The starting design is a nanobody that sits against a DinB family protein from Acidobacteriota, spanning a helical face and a neighbouring loop. All structures and outcomes described here are computed, and none has been measured.

Target: MLALLQDLVQHKAYANAALLRAIREHEAAAQDDELRQLLHHIILANRFWLMLTLGRPFAREEEARIPESLAGIAARYRETHAQELEWISQAQESDLARMLETPFIPGRSFSVAQALMQVCLHSQGHRAQCASRLRLLGGTPPATDFILWLMERPLADWS

Starting binder: QVQLVESGGGLVQAGGSLRLSCAASGFTISGKINAWYRQAPGKEREWVAAIYIIGDSTRYADSVKGRFTISRDNAKNTVYLQMNSLKPEDTAVYYCNVTEIRDGPPKDQYWGQGTQVTVSA

Predicted structure:
Amino acid sequence: MLALLQDLVQHKAYANAALLRAIREHEAAAQDDELRQLLHHIILANRFWLMLTLGRPFAREEEARIPESLAGIAARYRETHAQELEWISQAQESDLARMLETPFIPGRSFSVAQALMQVCLHSQGHRAQCASRLRLLGGTPPATDFILWLMERPLADWS
Amino acid sequence: QVQLVESGGGLVQAGGSLRLSCAASGFTISGKINAWYRQAPGKEREWVAAIYIIGDSTRYADSVKGRFTISRDNAKNTVYLQMNSLKPEDTAVYYCNVTEIRDGPPKDQYWGQGTQVTVSA
Repeated sequence: MLALLQDLVQHKAYANAALLRAIREHEAAAQDDELRQLLHHIILANRFWLMLTLGRPFAREEEARIPESLAGIAARYRETHAQELEWISQAQESDLARMLETPFIPGRSFSVAQALMQVCLHSQGHRAQCASRLRLLGGTPPATDFILWLMERPLADWS
Repeated sequence: QVQLVESGGGLVQAGGSLRLSCAASGFTISGKINAWYRQAPGKEREWVAAIYIIGDSTRYADSVKGRFTISRDNAKNTVYLQMNSLKPEDTAVYYCNVTEIRDGPPKDQYWGQGTQVTVSA
């Protein structure tokens, strides 16, 4: 389980970085409010589950503030993915089984493994929406298929 | 204006029954998690029951299983808690909660002001 989740989390970071680069390289997309809101929503959800996994508070009001620039959003992505990757690189299978609780989901708890799966699935769904919007605006979405990534396991490029 | 209003609390003898209602206004409860919590004097608030979204499945705290039933009437925009076989230990302020968690982290969480339930021996 751990090795597959490590691959999925690493792929998520790569795919998000590739999407952000493709958006930055297309002027209309880089200034598009809908894309900016979608990109923020992706990382907001990722940070919610990541903070819960790390045992850190999630400051809802501060987290809900959308950065004014794409560069600000990219910085938040870079920082979040770095924290997540560092944590999972040190994790053991028993850490994935630890149960998480939040007052926002009454009567249920979820394992860390399930939370990591949730952020990967959630990011993939909204990444597809961003790719569709980018294409509508005349840009070219990056190739981010998980199987293509597995061939070389490239690192996320935030430059 | 968004509001949740609990009603139906009161004083009842042990072994008795009460039905709590939580009426929502300014938003719909359909498609959201609906839950009841309670808080006894000097204790932390604890979860009691929830009804979920996809299959309207229900879950209960161990202390109330078999005695309490949560239900939802979407047409009346109201959540209910049927409380049977009440015990003095059930004495608390009962709060209604509605949470939307669809599509990422919870966006909205609403709380009522509470209704008092007192169970005399």

Residues are numbered sequentially along each chain, not by an antibody scheme. In the binder's CDR3, P105 rests on the target's helical L44, A45 and F48, P106 lies against target F48 and F104, and D103 hydrogen-bonds to target H41 and H126. The binder's framework residues Y37 and W47, with Y52 and R59 of CDR2, hold the target loop at P106, G107 and R108. Note that both chains have a P106.

## Step 1: positions 59 and 103

Swapping R59→E and D103→Q leaves the prediction about level. Binder E59 replaces a like-charge pairing with a salt bridge to target R108, while Q103 trades the bond to target H126 for a backbone bond to H122. Binder Y37 leaves target P106, so gains and losses may cancel. The starting design remains the running best.

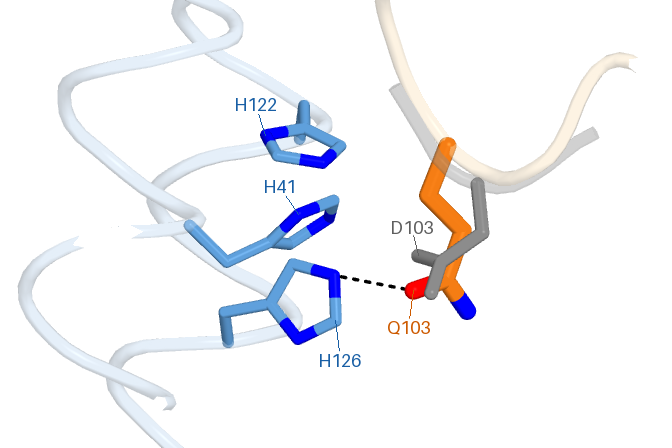
Binder D103→Q, with the old side chain gray, the new one orange, and target H41, H122 and H126 blue. In every panel, a dashed line is a polar contact in that particular model; the description keeps to bonds found in a majority of the models.

## Step 2: positions 106 and 108

With P106→W and D108→N, the design comes out ahead in the prediction. The broad tryptophan ring covers target L44, A45, F48, F58 and R60, taking over L44 and A45 from binder P105. Binder N108 has no lasting contact, so added burial is a plausible but unisolated cause. Both swaps carry forward.

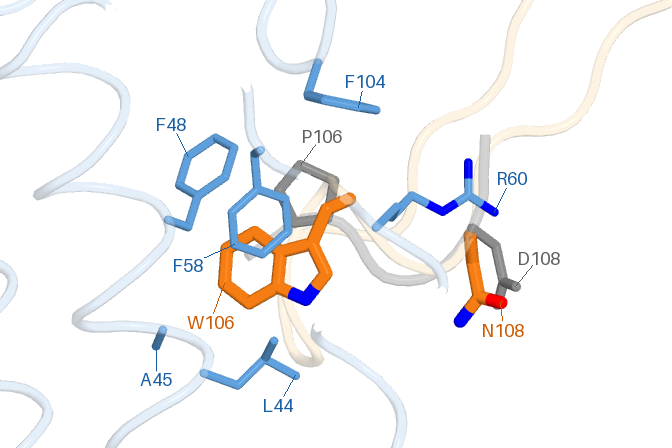
P106→W and D108→N beside target L44, A45, F48, F58, R60 and F104.

## Step 3: positions 35 and 101

A35→F with I101→T gives a large predicted loss. In CDR1, F35 reaches target P106, but the smaller, polar T101 gives up isoleucine's hydrophobic contact with target I105. Binder Q109 also leaves target F104.

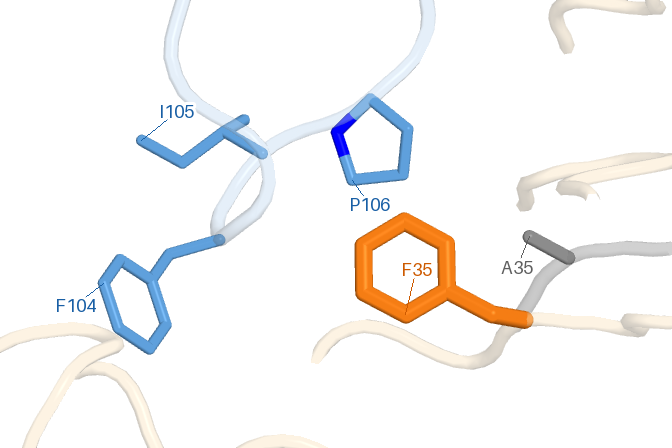
A35→F near target F104, I105 and P106.

## Step 4: positions 50 and 103

The pair A50→F and D103→N underperforms badly in silico. Binder A50 only grazed target P106, as D103 did target H41. The variant cannot be placed reliably, so crowding by the new ring is only a guess.

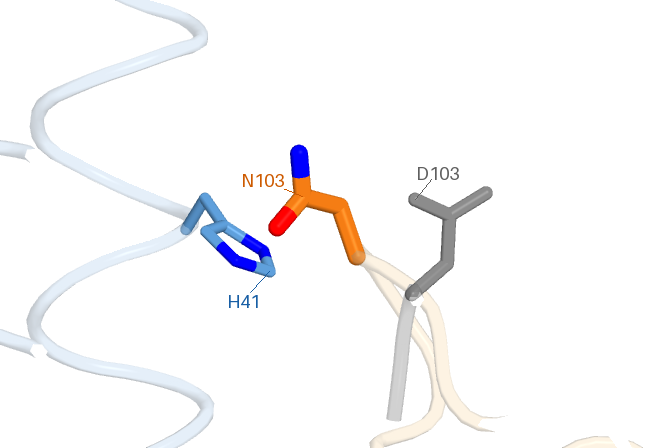
D103→N near target H41, laid onto the earlier design's pose.

## Step 5: positions 33 and 105

I33→W and P105→N fall far behind in the prediction. Binder I33 lay against target P106, and binder P105 against target F48, F104 and I105. No dependable pose emerges, though a polar asparagine would seem ill suited to that oily patch.

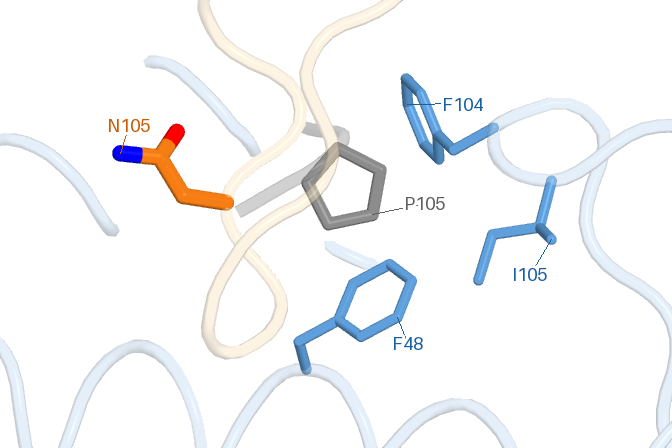
P105→N near target F48, F104 and I105, laid onto the earlier design's pose.

## Step 6: positions 103 and 106

Combining D103→N with the reversion W106→P brings a predicted gain and a new running best. Where aspartate only brushed target H41, neutral N103 hydrogen-bonds to H41 and H122, and through its backbone to W49. The pose shifts: binder P105 returns to target L44 and A45, and the restored proline meets target R60 and F104. Since asparagine is accepted here, F50 becomes the likelier culprit in step 4.

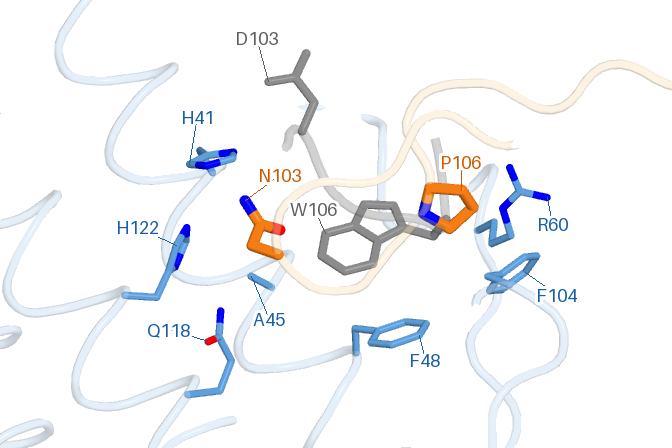
W106→P and D103→N among target H41, F48, R60, F104 and H122.

## Step 7: positions 34 and 105

N34→S plus P105→F produces a steep predicted loss. Binder position 34 has no stable contact either way, and F105 touches the same target residues as proline did. Binder N103 loses its side-chain bond to target H122 as nearby bonds rearrange, hinting that CDR3 changes shape.

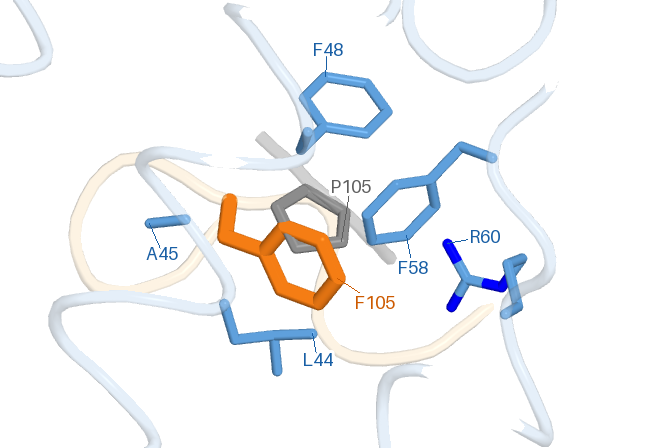
P105→F against target L44, A45, F48, F58 and R60.

## Step 8: positions 52 and 103

The variant with Y52→F and N103→H strongly underperforms in silico. Lacking the hydroxyl, binder F52 cannot hydrogen-bond to the backbone of target P106. Binder H103 touches target H41 and H122 without asparagine's bonds to them. Either loss could matter.

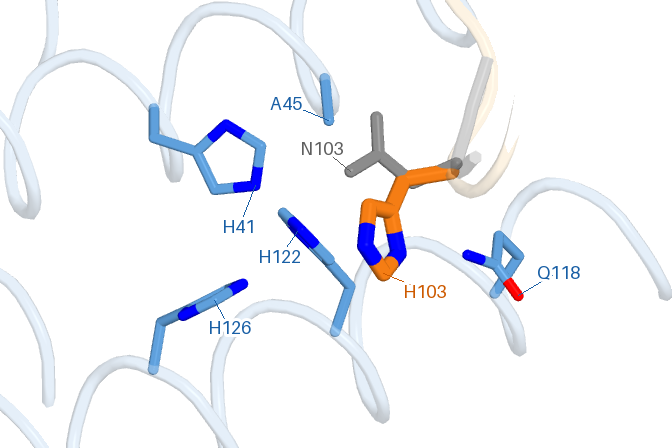
N103→H near target H41, A45, Q118, H122 and H126.

## Step 9: positions 103 and 109

N103→G and Q109→I deliver a large predicted gain, and both enter the running best. Glycine gives up the histidine contacts, but its backbone now bonds to target Q118 as well as W49, perhaps because it can turn more freely and approach more closely. Binder I109 replaces a hydrogen bond to target R60 with packing and stays on target F104. The credit cannot be divided between the swaps.

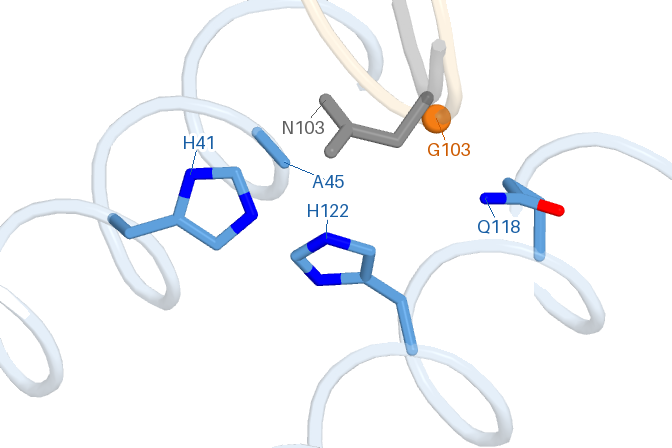
N103→G near target H41, A45, Q118 and H122.

## Step 10: positions 103 and 105

With G103→D and P105→M, the design lands far behind in the prediction. Binder M105 adds contact with target A45, but D103 exchanges the backbone bonds to target W49 and Q118 for one to H122. Binder I33 and I101 both slip off target I105, suggesting that the disturbance spreads.

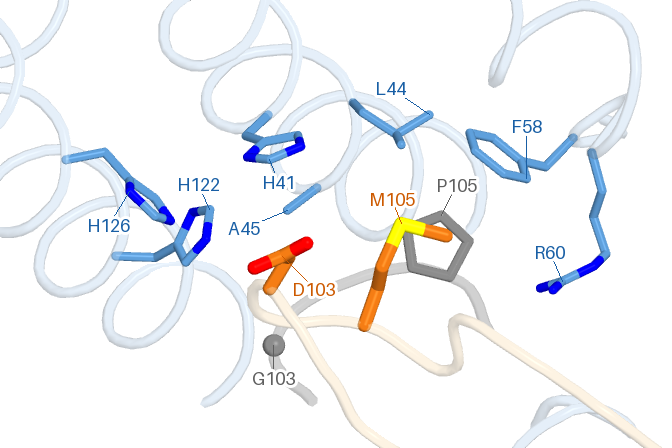
P105→M and G103→D among target H41, L44, A45, F58 and H122.

## Step 11: positions 105 and 106

P105→W together with P106→T causes a heavy predicted loss. The binder's prolines covered target L44, F48, F58, R60 and F104, and probably stiffened CDR3. The variant has no trustworthy pose from which to read new contacts.

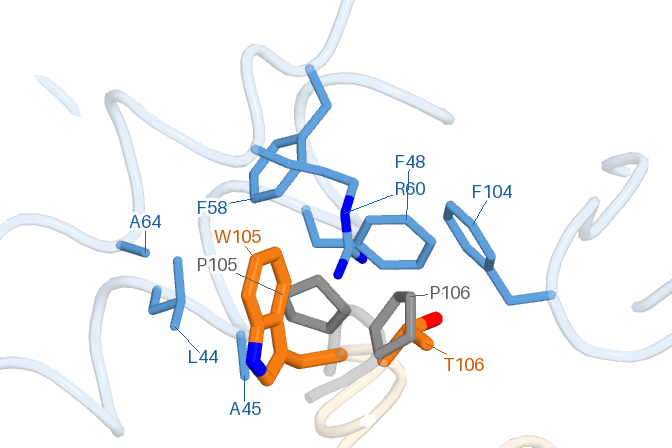
P105→W and P106→T with target L44, F48, F58, R60 and F104.

## Step 12: positions 52 and 104

Y52→I and G104→F underperform by a wide margin in silico. Isoleucine cannot supply tyrosine's bond to the target loop, and a ring may not fit where glycine skimmed target A45, F48 and W49. The pose is too uncertain to confirm either idea.

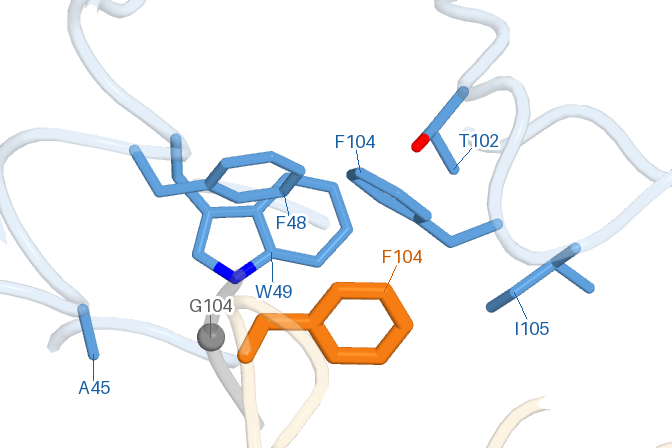
Binder G104→F with target A45, F48, W49, T102, F104 and I105.

## Step 13: positions 33 and 106

Introducing I33→M and P106→M leads to a large predicted loss. Binder M33 adds contact with target P106, but M106 keeps only target F104 and releases R60. Binder G103 loses its backbone bonds, as might follow from a loosened loop.

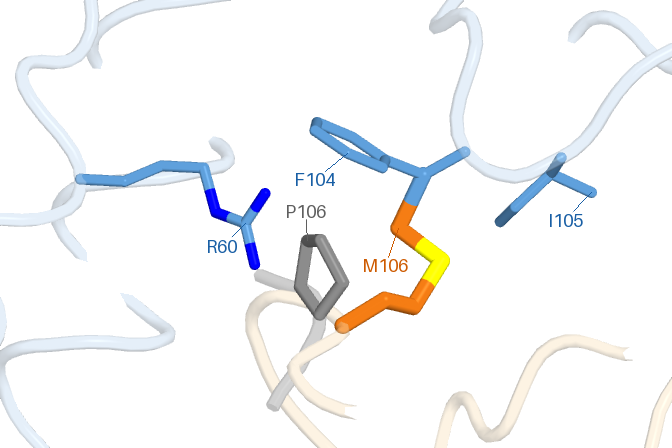
Binder P106→M near target R60, F104 and I105.

## Step 14: positions 35 and 59

A35→L with R59→Y comes out far behind in the prediction. Tyrosine removes the like charge beside target R108 but forfeits arginine's bond to the backbone of target G107. Binder L35 meets target P106, while binder I33 leaves target I105. As in step 3, enlarging position 35 adds a contact without improving the design.

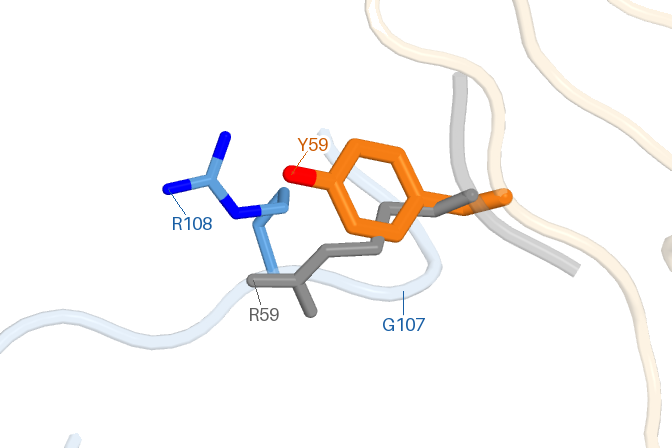
R59→Y beside target G107 and R108.

## Step 15: positions 52 and 104

For Y52→F and G104→L, the predicted loss is large. Binder L104 reaches target F48, W49 and I105, but neighbouring G103 loses its backbone bonds, possibly levered away by the added bulk. Binder F52 again lacks the bond to target P106.

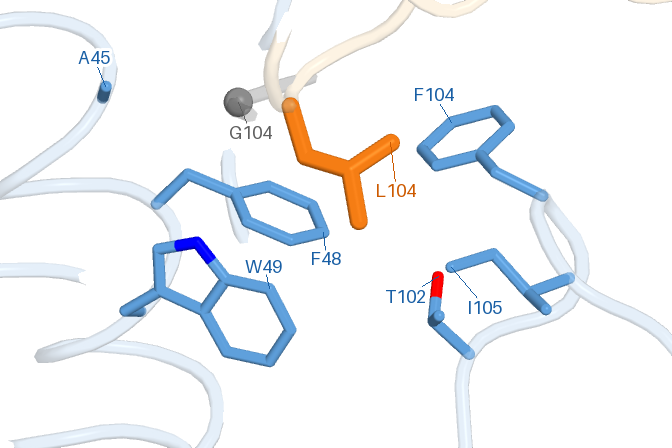
G104→L among target A45, F48, W49, T102, F104 and I105.

## Step 16: positions 105 and 106

The swaps P105→F and P106→L underperform sharply in silico. Both side chains still cover much of the target's hydrophobic patch, yet binder G103 loses target Q118 and binder I109 loses target R60. Hydrophobicity alone does not seem to replace proline's shape.

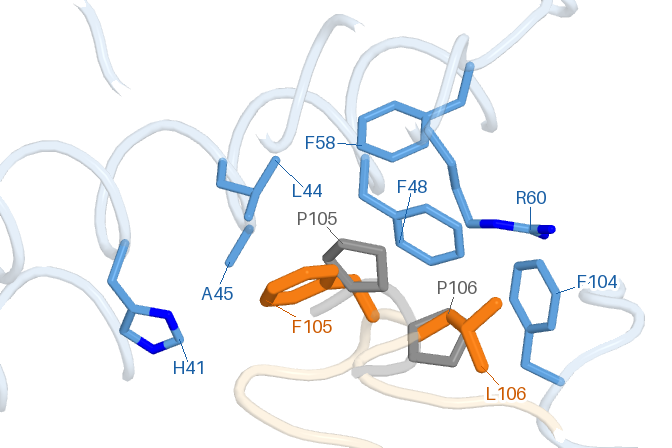
P105→F and P106→L against target H41, L44, F48, R60 and F104.

## Step 17: positions 50 and 104

A50→W and G104→I leave the design far behind in the prediction. The small originals lay just off target P106 and the helical face, respectively. Crowding is plausible, but there is no reliable pose to show it.

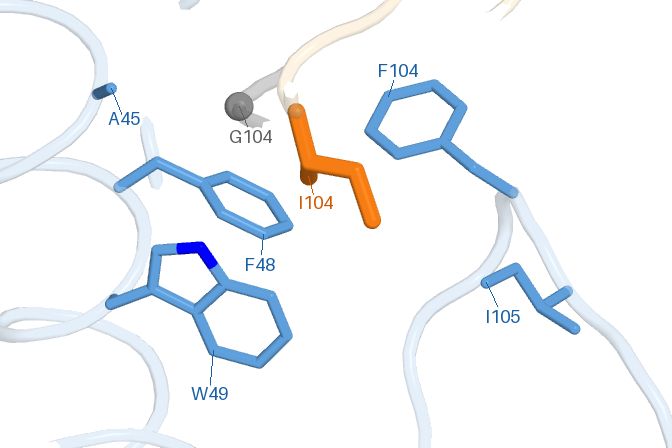
G104→I with target A45, F48, W49, F104 and I105.

## Step 18: positions 59 and 105

Pairing R59→E with P105→M yields a large predicted loss. Binder E59 forms the salt bridge to target R108 but drops the bond to G107. With methionine at 105, as in step 10, binder position 103 loses target W49 and Q118, which may outweigh the better charge match.

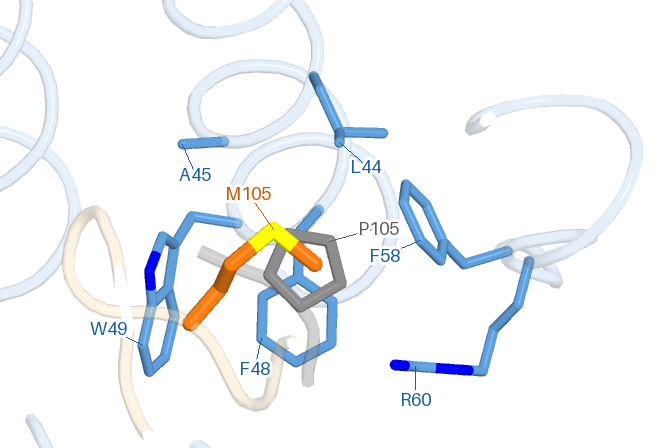
P105→M against target L44, A45, F48, W49, F58 and R60.

## The resulting design

The overall best comes from step 9 and differs from the start by D103→G, D108→N and Q109→I. It far outperforms the start in silico, with a confidently predicted interface.

Final binder: QVQLVESGGGLVQAGGSLRLSCAASGFTISGKINAWYRQAPGKEREWVAAIYIIGDSTRYADSVKGRFTISRDNAKNTVYLQMNSLKPEDTAVYYCNVTEIRGGPPKNIYWGQGTQVTVSA

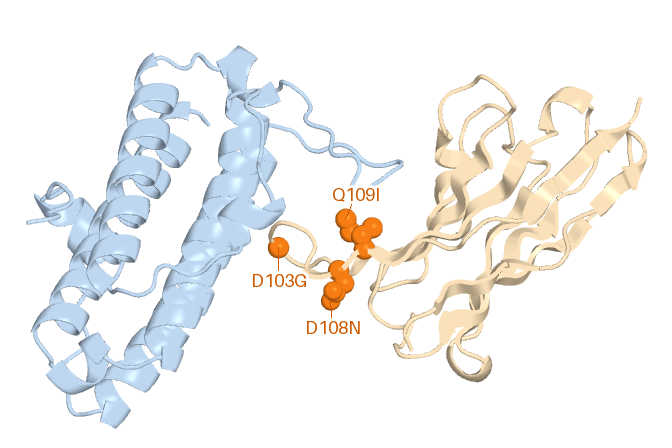
The whole final complex, with the target pale blue, the binder pale orange and side chains that differ from the start as orange spheres.

On the target's helical side, the predictions favor a compact glycine-glycine-proline-proline segment at binder positions 103 to 106. G103 offers its backbone to target W49 and Q118, P105 fits against target L44, F48 and F58, and binder P106 and hydrophobic I109 share target R60 and F104.

Along the target loop, they favor aliphatic I33 and I101 against target I105, aromatic Y37 and W47 against target P106, and hydrogen-bond donors Y52 and R59 for the backbone of target P106 and G107.

The predictions discourage enlarging binder positions 35, 50 or 104, replacing P105, or removing the Y52 hydroxyl, although each was tried only alongside another swap. Extra packing repeatedly fails to pay in these models when backbone hydrogen bonds are lost with it.